# Designing a nanobody against a DegP-like PDZ domain

The target is the PDZ domain of the probable periplasmic serine endoprotease DegP-like from Rickettsia conorii: NLSITKNNITFGNLTEELRQKYTIPQDKMGIVITNIDEEESSFKIGDLITNINQKSIDDISKLEELYENAKKSDKKNILLLIERG

The starting nanobody is: QWQLVESGGGLVQAGGSLRLSCTASGFTFSKYAMGWYRQTAGNEREWVALIDTEGNTEYADSVKGRFTISRDNAKNTVYLQMNSLKPEDTAVYYCTAAETIDGLIPNNLYWGQGTPVTVSS

Folding the sequences together gives this model.
């Protein structure tokens, strides 16, 4: 399984294993948070990220692309749309 | 327990202005990004604006140039100044708050109860 970690948050592409582990329905698409290395966070393990900066996402390679593009353009913020529970 | 309480909504004629307020409690306000969403009946909530902890702002294209988000950390309050209002701006407006990690903002997790805005033609 492909995964990537950005400053204490680990994201993974949805696999059947992760869908079962976090109870993510088959009709939902996105990437999922699999680990958080912070004591307190607005994020939770199992969160499904459906959009980044208002664009739909289903692959962590797109997250890396969008993240790097935001940094290059001097944007301070990367907005995540989250489905939880 | 933390809370977000919106106020300032109402009925206004097209071309008019309103200023919405959202007062926060129960968390360290200055460490949170603040924002606004709006929702019309039968539709998903639409992101409107965001102001981060450093004062940087972002706006949906539909409101750029007409709406201004600001914050007053001493009063634990975020504001949305809405000018040149159109009937299409009619919605319930919700304040949001999010803790950020390295610029990542979960922009849709926590809301107040909303304040209704009606713009008549």
């Amino acid at each position: 399984n492909l995964s990537i970690t950005k400053n204490n948050i680990t994201f993974g592409n949805l696999t059947e294993e992760l869908r079962q582990k976090y109870t993510i329905p088959q009709d939902k698409m996105g990437i999922v948070i699999t680990n958080i290395d912070e004591e307190e966070s607005s994020f939770k393990i199992g969160d499904l990220i459906t959009n980044i900066n208002q664009k739909s996402i289903d692959d962590i390679s797109k997250l890396e692309e969008l993240y790097e593009n935001a940094k290059k353009s001097d944007k301070k913020n990367i907005l995540l749309l989250i489905e939880r529970g | 327990q933390w809370q977000l309480v919106e106020s300032g909504g109402g009925l206004v004629q097209a071309g008019g202005s309103l200023r919405l307020s959202c007062t926060a409690s129960g968390f360290t306000f200055s460490k949170y990004a603040m924002g606004w969403y709006r929702q019309t009946a039968g539709n998903e909530r639409e992101w409107v604006a965001l102001i981060d902890t450093e004062g940087n702002t972002e706006y949906a294209d539909s409101v750029k140039g007409r709406f201004t988000i600001s914050r007053d950390n001493a009063k634990n309050t975020v504001y949305l100044q809405m000018n040149s209002l159109k009937p299409e701006d009619t919605a319930v407006y919700y304040c949001t708050a999010a803790e950020t990690i390295d610029g990542l903002i979960p922009n849709n997790l926590y809301w107040g109860q909303g304040t209704p805005v009606t713009v008549s033609s």

The site centers on the target strand from Ile78 to Glu83, with Lys75 to Asn77 just before it and a loop containing Glu40 to Phe43 nearby. The nanobody's CDR3 forms backbone hydrogen bonds along the strand, while its CDR2 meets target Lys75 and Asn77. Numbering is sequential along each chain, not by an antibody scheme.

All structures and outcomes here are computed rather than measured, so real binding may differ. Each design is compared with its parent, the best design so far.

## Y110R

What does arginine do at CDR3 position 110?

Predicted affinity falls, so the parent stays. Binder Tyr110 has no stable target contact, and arginine only grazes target Ser42. These contacts do not explain the loss.

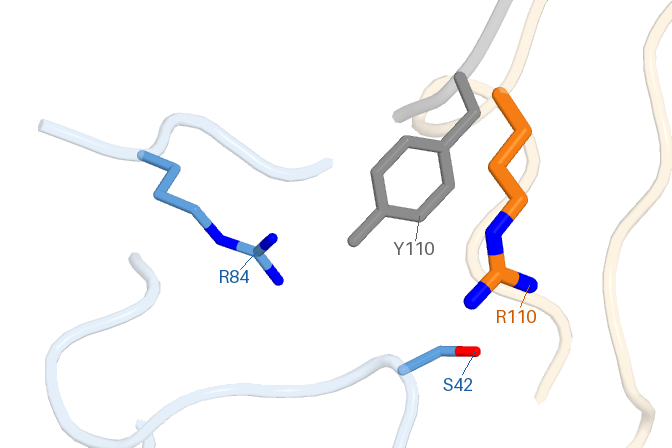
Y110R near target Ser42 and Arg84, with the old side chain gray, the new one orange and target residues blue. Only one of the repeated predictions is pictured each time, with dashes for its possible hydrogen bonds; the description keeps to bonds found in a majority of the models.

## E58D and I105V

How does shortening one side chain each in CDR2 and CDR3 affect the design?

Predicted binding is weaker, and the pair is dropped. Binder Asp58 keeps the salt bridge to target Lys75, while binder Val105 keeps its backbone bonds and adds contact with target Leu79. Nothing there accounts for the decline.

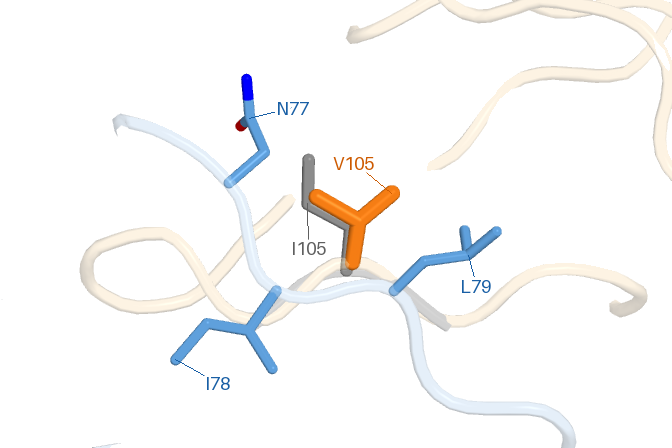
I105V beside target Asn77, Ile78 and Leu79.

## D102F, N108F and Y110F

What happens when CDR3 takes three phenylalanines?

The set is predicted to be harmful and is not kept. Binder position 102 trades target Tyr67 for Asn7, and position 108 loses its hydrogen bond to the backbone of target Ile82. The salt bridge to target Lys75 also disappears. Phenylalanine's ring cannot replace polar side-chain bonds, which may contribute.

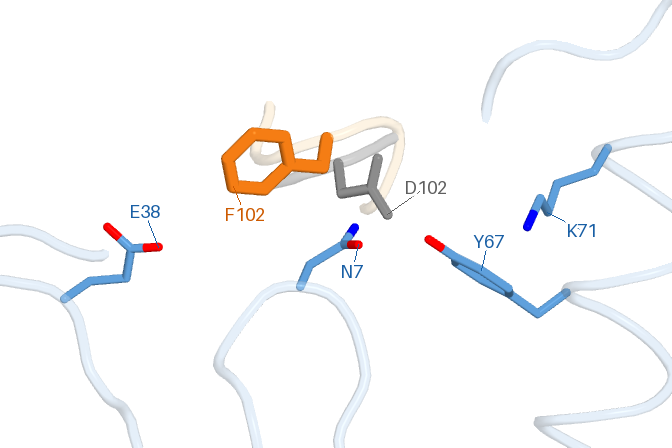
D102F with target Asn7, Glu38, Tyr67 and Lys71.

## D52E, E54R and I105N

How do these substitutions around target Lys76 and Asn77 fare?

Predicted affinity falls sharply, and the parent remains. In the parent, binder Asp52 hydrogen-bonds to target Asn77, and binder Ile105 rests against the same residue. The variant cannot be placed reliably, so disruption there is only a guess.

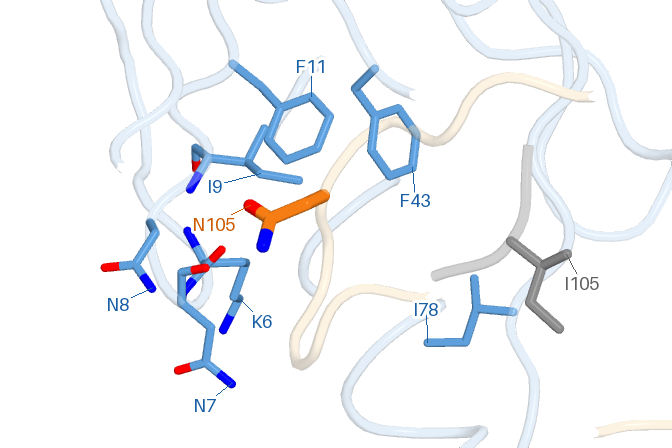
I105N laid onto the parent's pose, with target Asn7, Phe43 and Ile78.

## E54D, N56S and N108F

What if two smaller CDR2 residues accompany phenylalanine at 108?

This design is expected to be a much weaker binder and is discarded. The parent's Glu54 and Asn56 only brush the target, whereas its Asn108 hydrogen-bonds to target Ile82. Losing that bond may matter, but the variant has no dependable pose to show it.

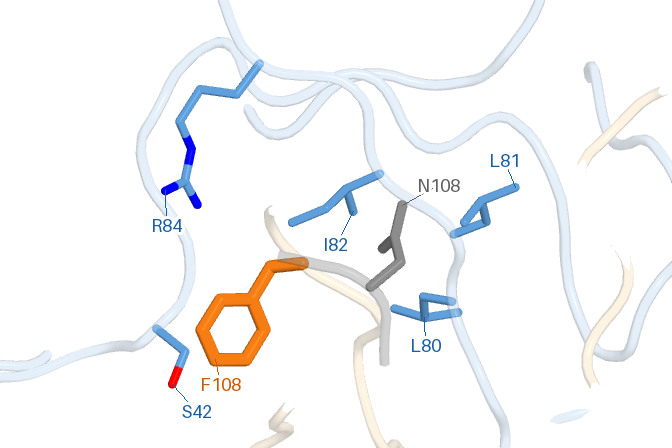
N108F near target Leu80, Leu81 and Ile82.

## E99R, I105V and N107G

What follows from a charge reversal and two smaller residues in CDR3?

Predicted binding is stronger, and this design becomes the parent. Where binder Glu99 hardly reaches the target, Arg99 forms a salt bridge with target Glu40 and backbone hydrogen bonds with target Ser42. A positive charge plausibly suits this acidic loop.

Binder Val105 picks up contact with target Leu79 as binder Gly107 gives it up, and both retain their backbone bonds. Binder Ile101 also gains contacts with target Asn7, Glu38 and Ser41. No single substitution can take the credit.

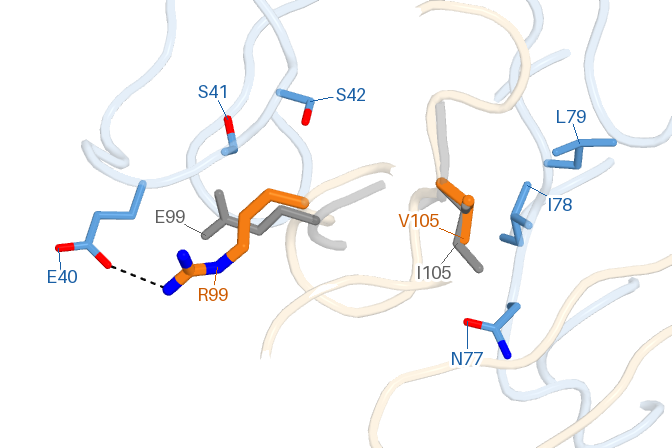
I105V and E99R with target Glu40 to Ser42 and Asn77 to Leu79.

## R99F and D102G

How does the design respond to phenylalanine at 99 and glycine at 102?

Predicted affinity falls steeply, so neither is kept. Binder Phe99 preserves the backbone bonds to target Ser42 but loses the salt bridge to target Glu40. Binder Gly102 meets target Asn7 through a backbone bond instead of packing. The lost charge, a floppier loop or both could be responsible.

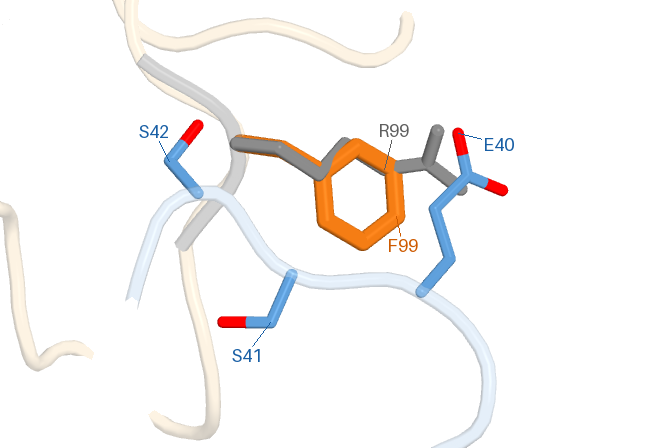
R99F beside target Glu40, Ser41 and Ser42.

## E58D

What does aspartate at 58 do alone?

It is predicted to be helpful and is carried forward. This parent's Glu58 only skims target Lys75, while Asp58 forms a salt bridge with it. The shorter side chain seems to position the charge better in this background, although binder Leu50 loses contact with target Leu79.

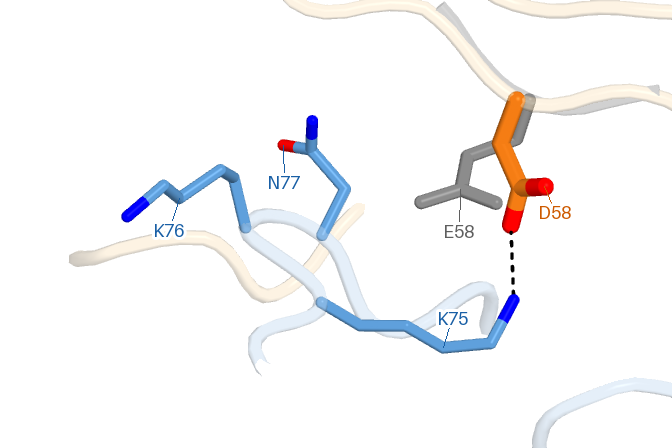
E58D with target Lys75, Lys76 and Asn77.

## T100S, L104V and P106S

What comes of trimming three CDR3 residues?

Predicted binding is far weaker, and the parent stands. Its Leu104 lies against target Phe43, Ile78 and Leu80, and its Pro106 against target Phe43 and Ile82. Smaller residues may cover this hydrophobic patch poorly, though the variant's placement is uncertain.

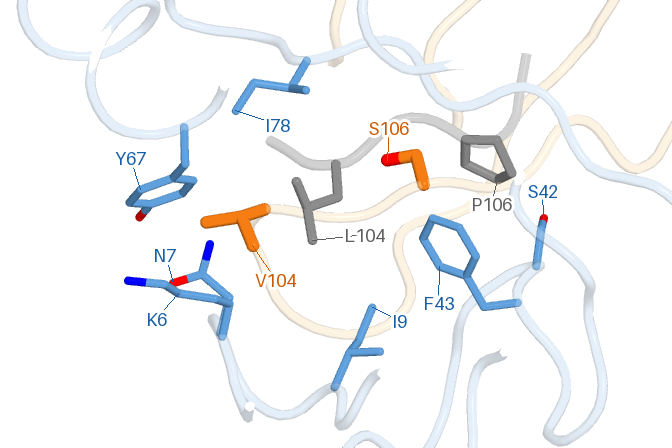
L104V and P106S laid onto the parent's pose, with target Ser42, Phe43 and Ile78.

## L104K

How does lysine alone fare at 104?

It is predicted to be very harmful and is rejected. No reliable pose emerges, but the leucine it replaces sits among target Phe43, Ile78 and Leu80. Burying a charge among these nonpolar groups is probably costly.

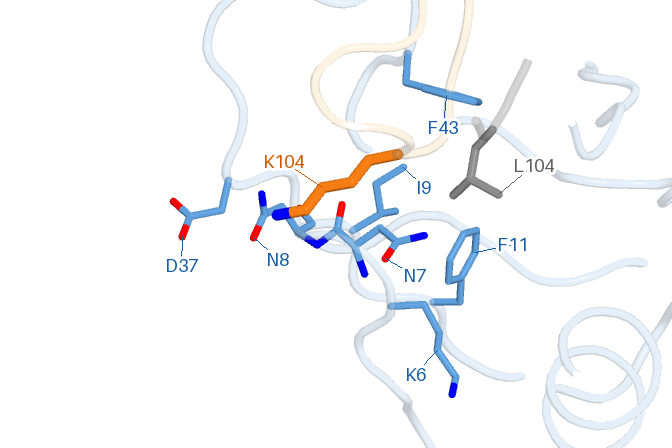
L104K laid onto the parent's pose, with target Ile9, Phe11 and Phe43.

## N56E, G107V and L109D

What is the effect of two new acids and a valine?

This design is expected to be a weaker binder, so it is set aside. Binder position 56 still touches target Lys76, and binder Val107 gains contacts along the strand. However, binder Asp109 loses leucine's contacts with target Ser42, Ile82 and Arg84, and binder Tyr37 and Asn108 let go of target Leu81. These losses may outweigh the gains.

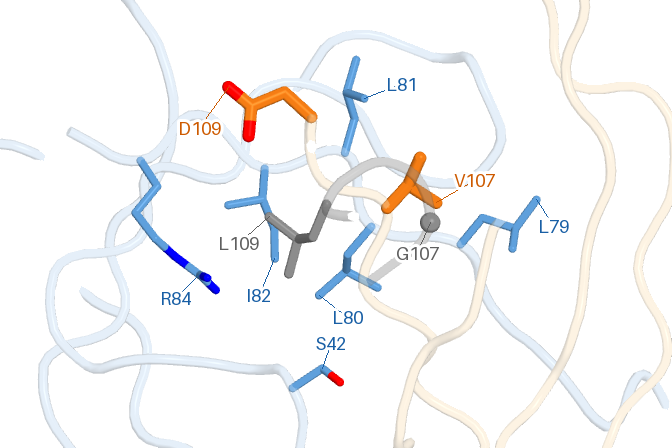
G107V and L109D with target Ser42, Leu79 to Ile82, and Arg84.

## R99E, V105I and N108H

What if positions 99 and 105 revert while 108 becomes histidine?

Predicted affinity falls a long way, leaving the parent in place. Glutamate at binder position 99 would put a like charge near target Glu40, and histidine might disturb the bond to target Ile82. Without a trustworthy pose, both remain inferences.

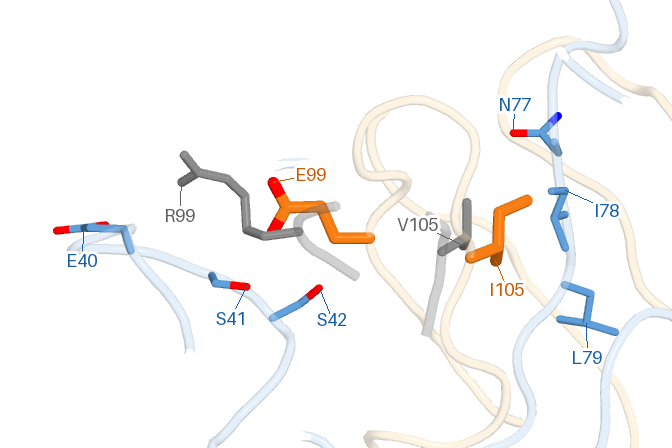
V105I and R99E with target Glu40 to Ser42 and Asn77 to Leu79.

## L104I and L109I

What happens when two CDR3 leucines become isoleucines?

Predicted affinity rises, making this the new parent. Binder Ile104 keeps target Phe43, Ile78 and Leu80 and also reaches target Asn7 and Tyr67. Binder Ile109 has the same partners as before, while nearby contacts shift in both directions. Branching closer to the backbone may fit better, but neither substitution is tested alone.

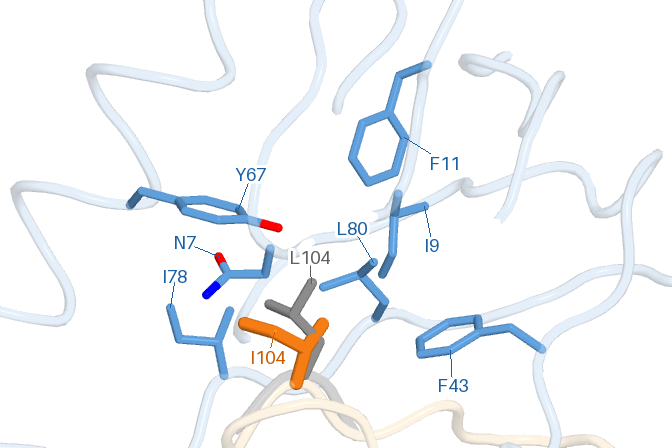
L104I among target Asn7, Phe43, Tyr67, Ile78 and Leu80.

## N56Q, V105I and Y110D

How do two slightly larger side chains and an aspartate fare together?

Predicted binding is much weaker, and none is retained. Binder positions 56 and 105 keep their partners, position 110 loses only glancing contacts, and binder Ile104 no longer reaches target Tyr67. Such modest changes leave the size of the drop unexplained.

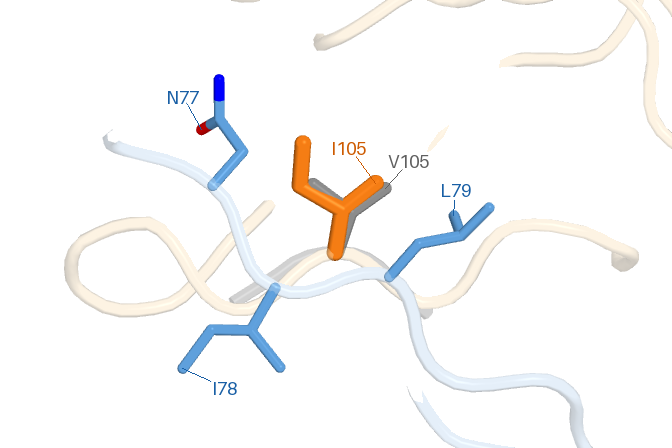
V105I next to target Asn77, Ile78 and Leu79.

## R99I, V105D and G107A

What results from isoleucine at 99, aspartate at 105 and alanine at 107?

The combination is predicted to be severely harmful and is dropped. It removes the charge that pairs with target Glu40 and puts an acid where the parent's valine meets target Leu79. Either could hurt, but the modelled complex is too uncertain to tell.

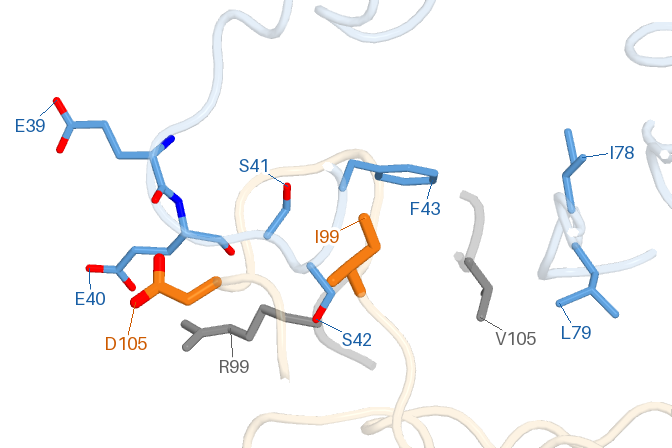
R99I and V105D laid onto the parent's pose, with target Glu40, Ser42 and Leu79.

## D52I, I104L and N108Q

What if leucine returns to 104, with isoleucine at 52 and glutamine at 108?

The result is expected to be a far weaker binder, so the parent is kept. Binder Ile52 loses aspartate's hydrogen bond to target Asn77, and binder Leu104 exchanges target Asn7 and Leu80 for Phe11. Binder Gln108 remains marginal, while its neighbor Gly107 loses a backbone bond to target Ile82. Several small losses may add up.

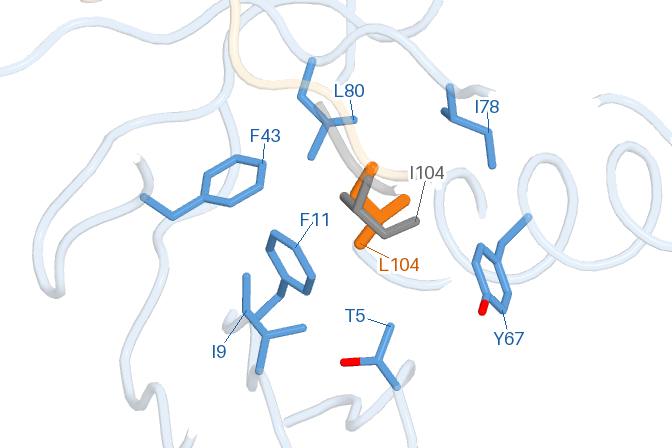
I104L among target Phe11, Phe43, Tyr67, Ile78 and Leu80.

## The final design and what the target wants

The best design carries E58D, E99R, L104I, I105V, N107G and L109I. Its predicted binding is far stronger than the starting nanobody's, and its interface is modelled with confidence.

Its sequence is: QWQLVESGGGLVQAGGSLRLSCTASGFTFSKYAMGWYRQTAGNEREWVALIDTEGNTDYADSVKGRFTISRDNAKNTVYLQMNSLKPEDTAVYYCTAARTIDGIVPGNIYWGQGTPVTVSS

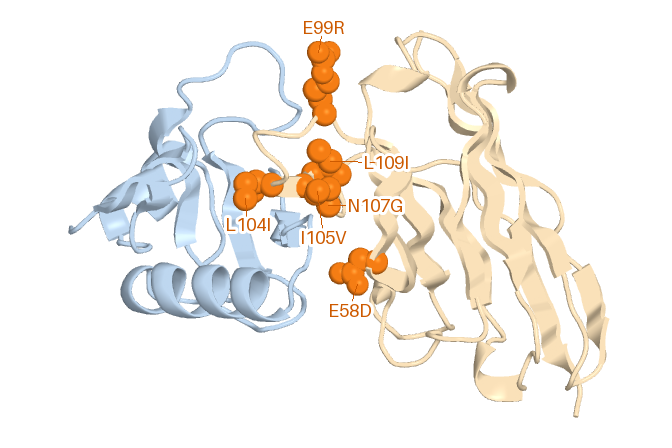
The final complex, with the target pale blue, the binder pale orange and side chains that differ from the start as orange spheres.

The predictions favor a CDR3 whose Gly103, Val105 and Gly107 pair with the backbone of target Ile78, Leu80 and Ile82. Hydrophobic side chains surround this pairing: binder Ile101, Ile104 and Pro106 gather on target Phe43, binder Ile109 covers target Ile82, and framework Trp47 and Tyr37 meet target Leu79 and Leu81.

At the edges, they favor complementary polar groups: binder Arg99 for target Glu40, binder Asp58 for target Lys75, and binder Asp52 for target Asn77. Context matters, since E58D and I105V lower predicted affinity as a pair in the starting nanobody yet both belong to the best design.

The clearest thing to avoid is lysine at binder position 104, and arginine at 110 is also disfavored. Designs that remove binder Arg99, make position 105 or 109 polar, or replace binder Asp52 or Asn108 all have weaker predicted binding, though that evidence comes only from combined substitutions.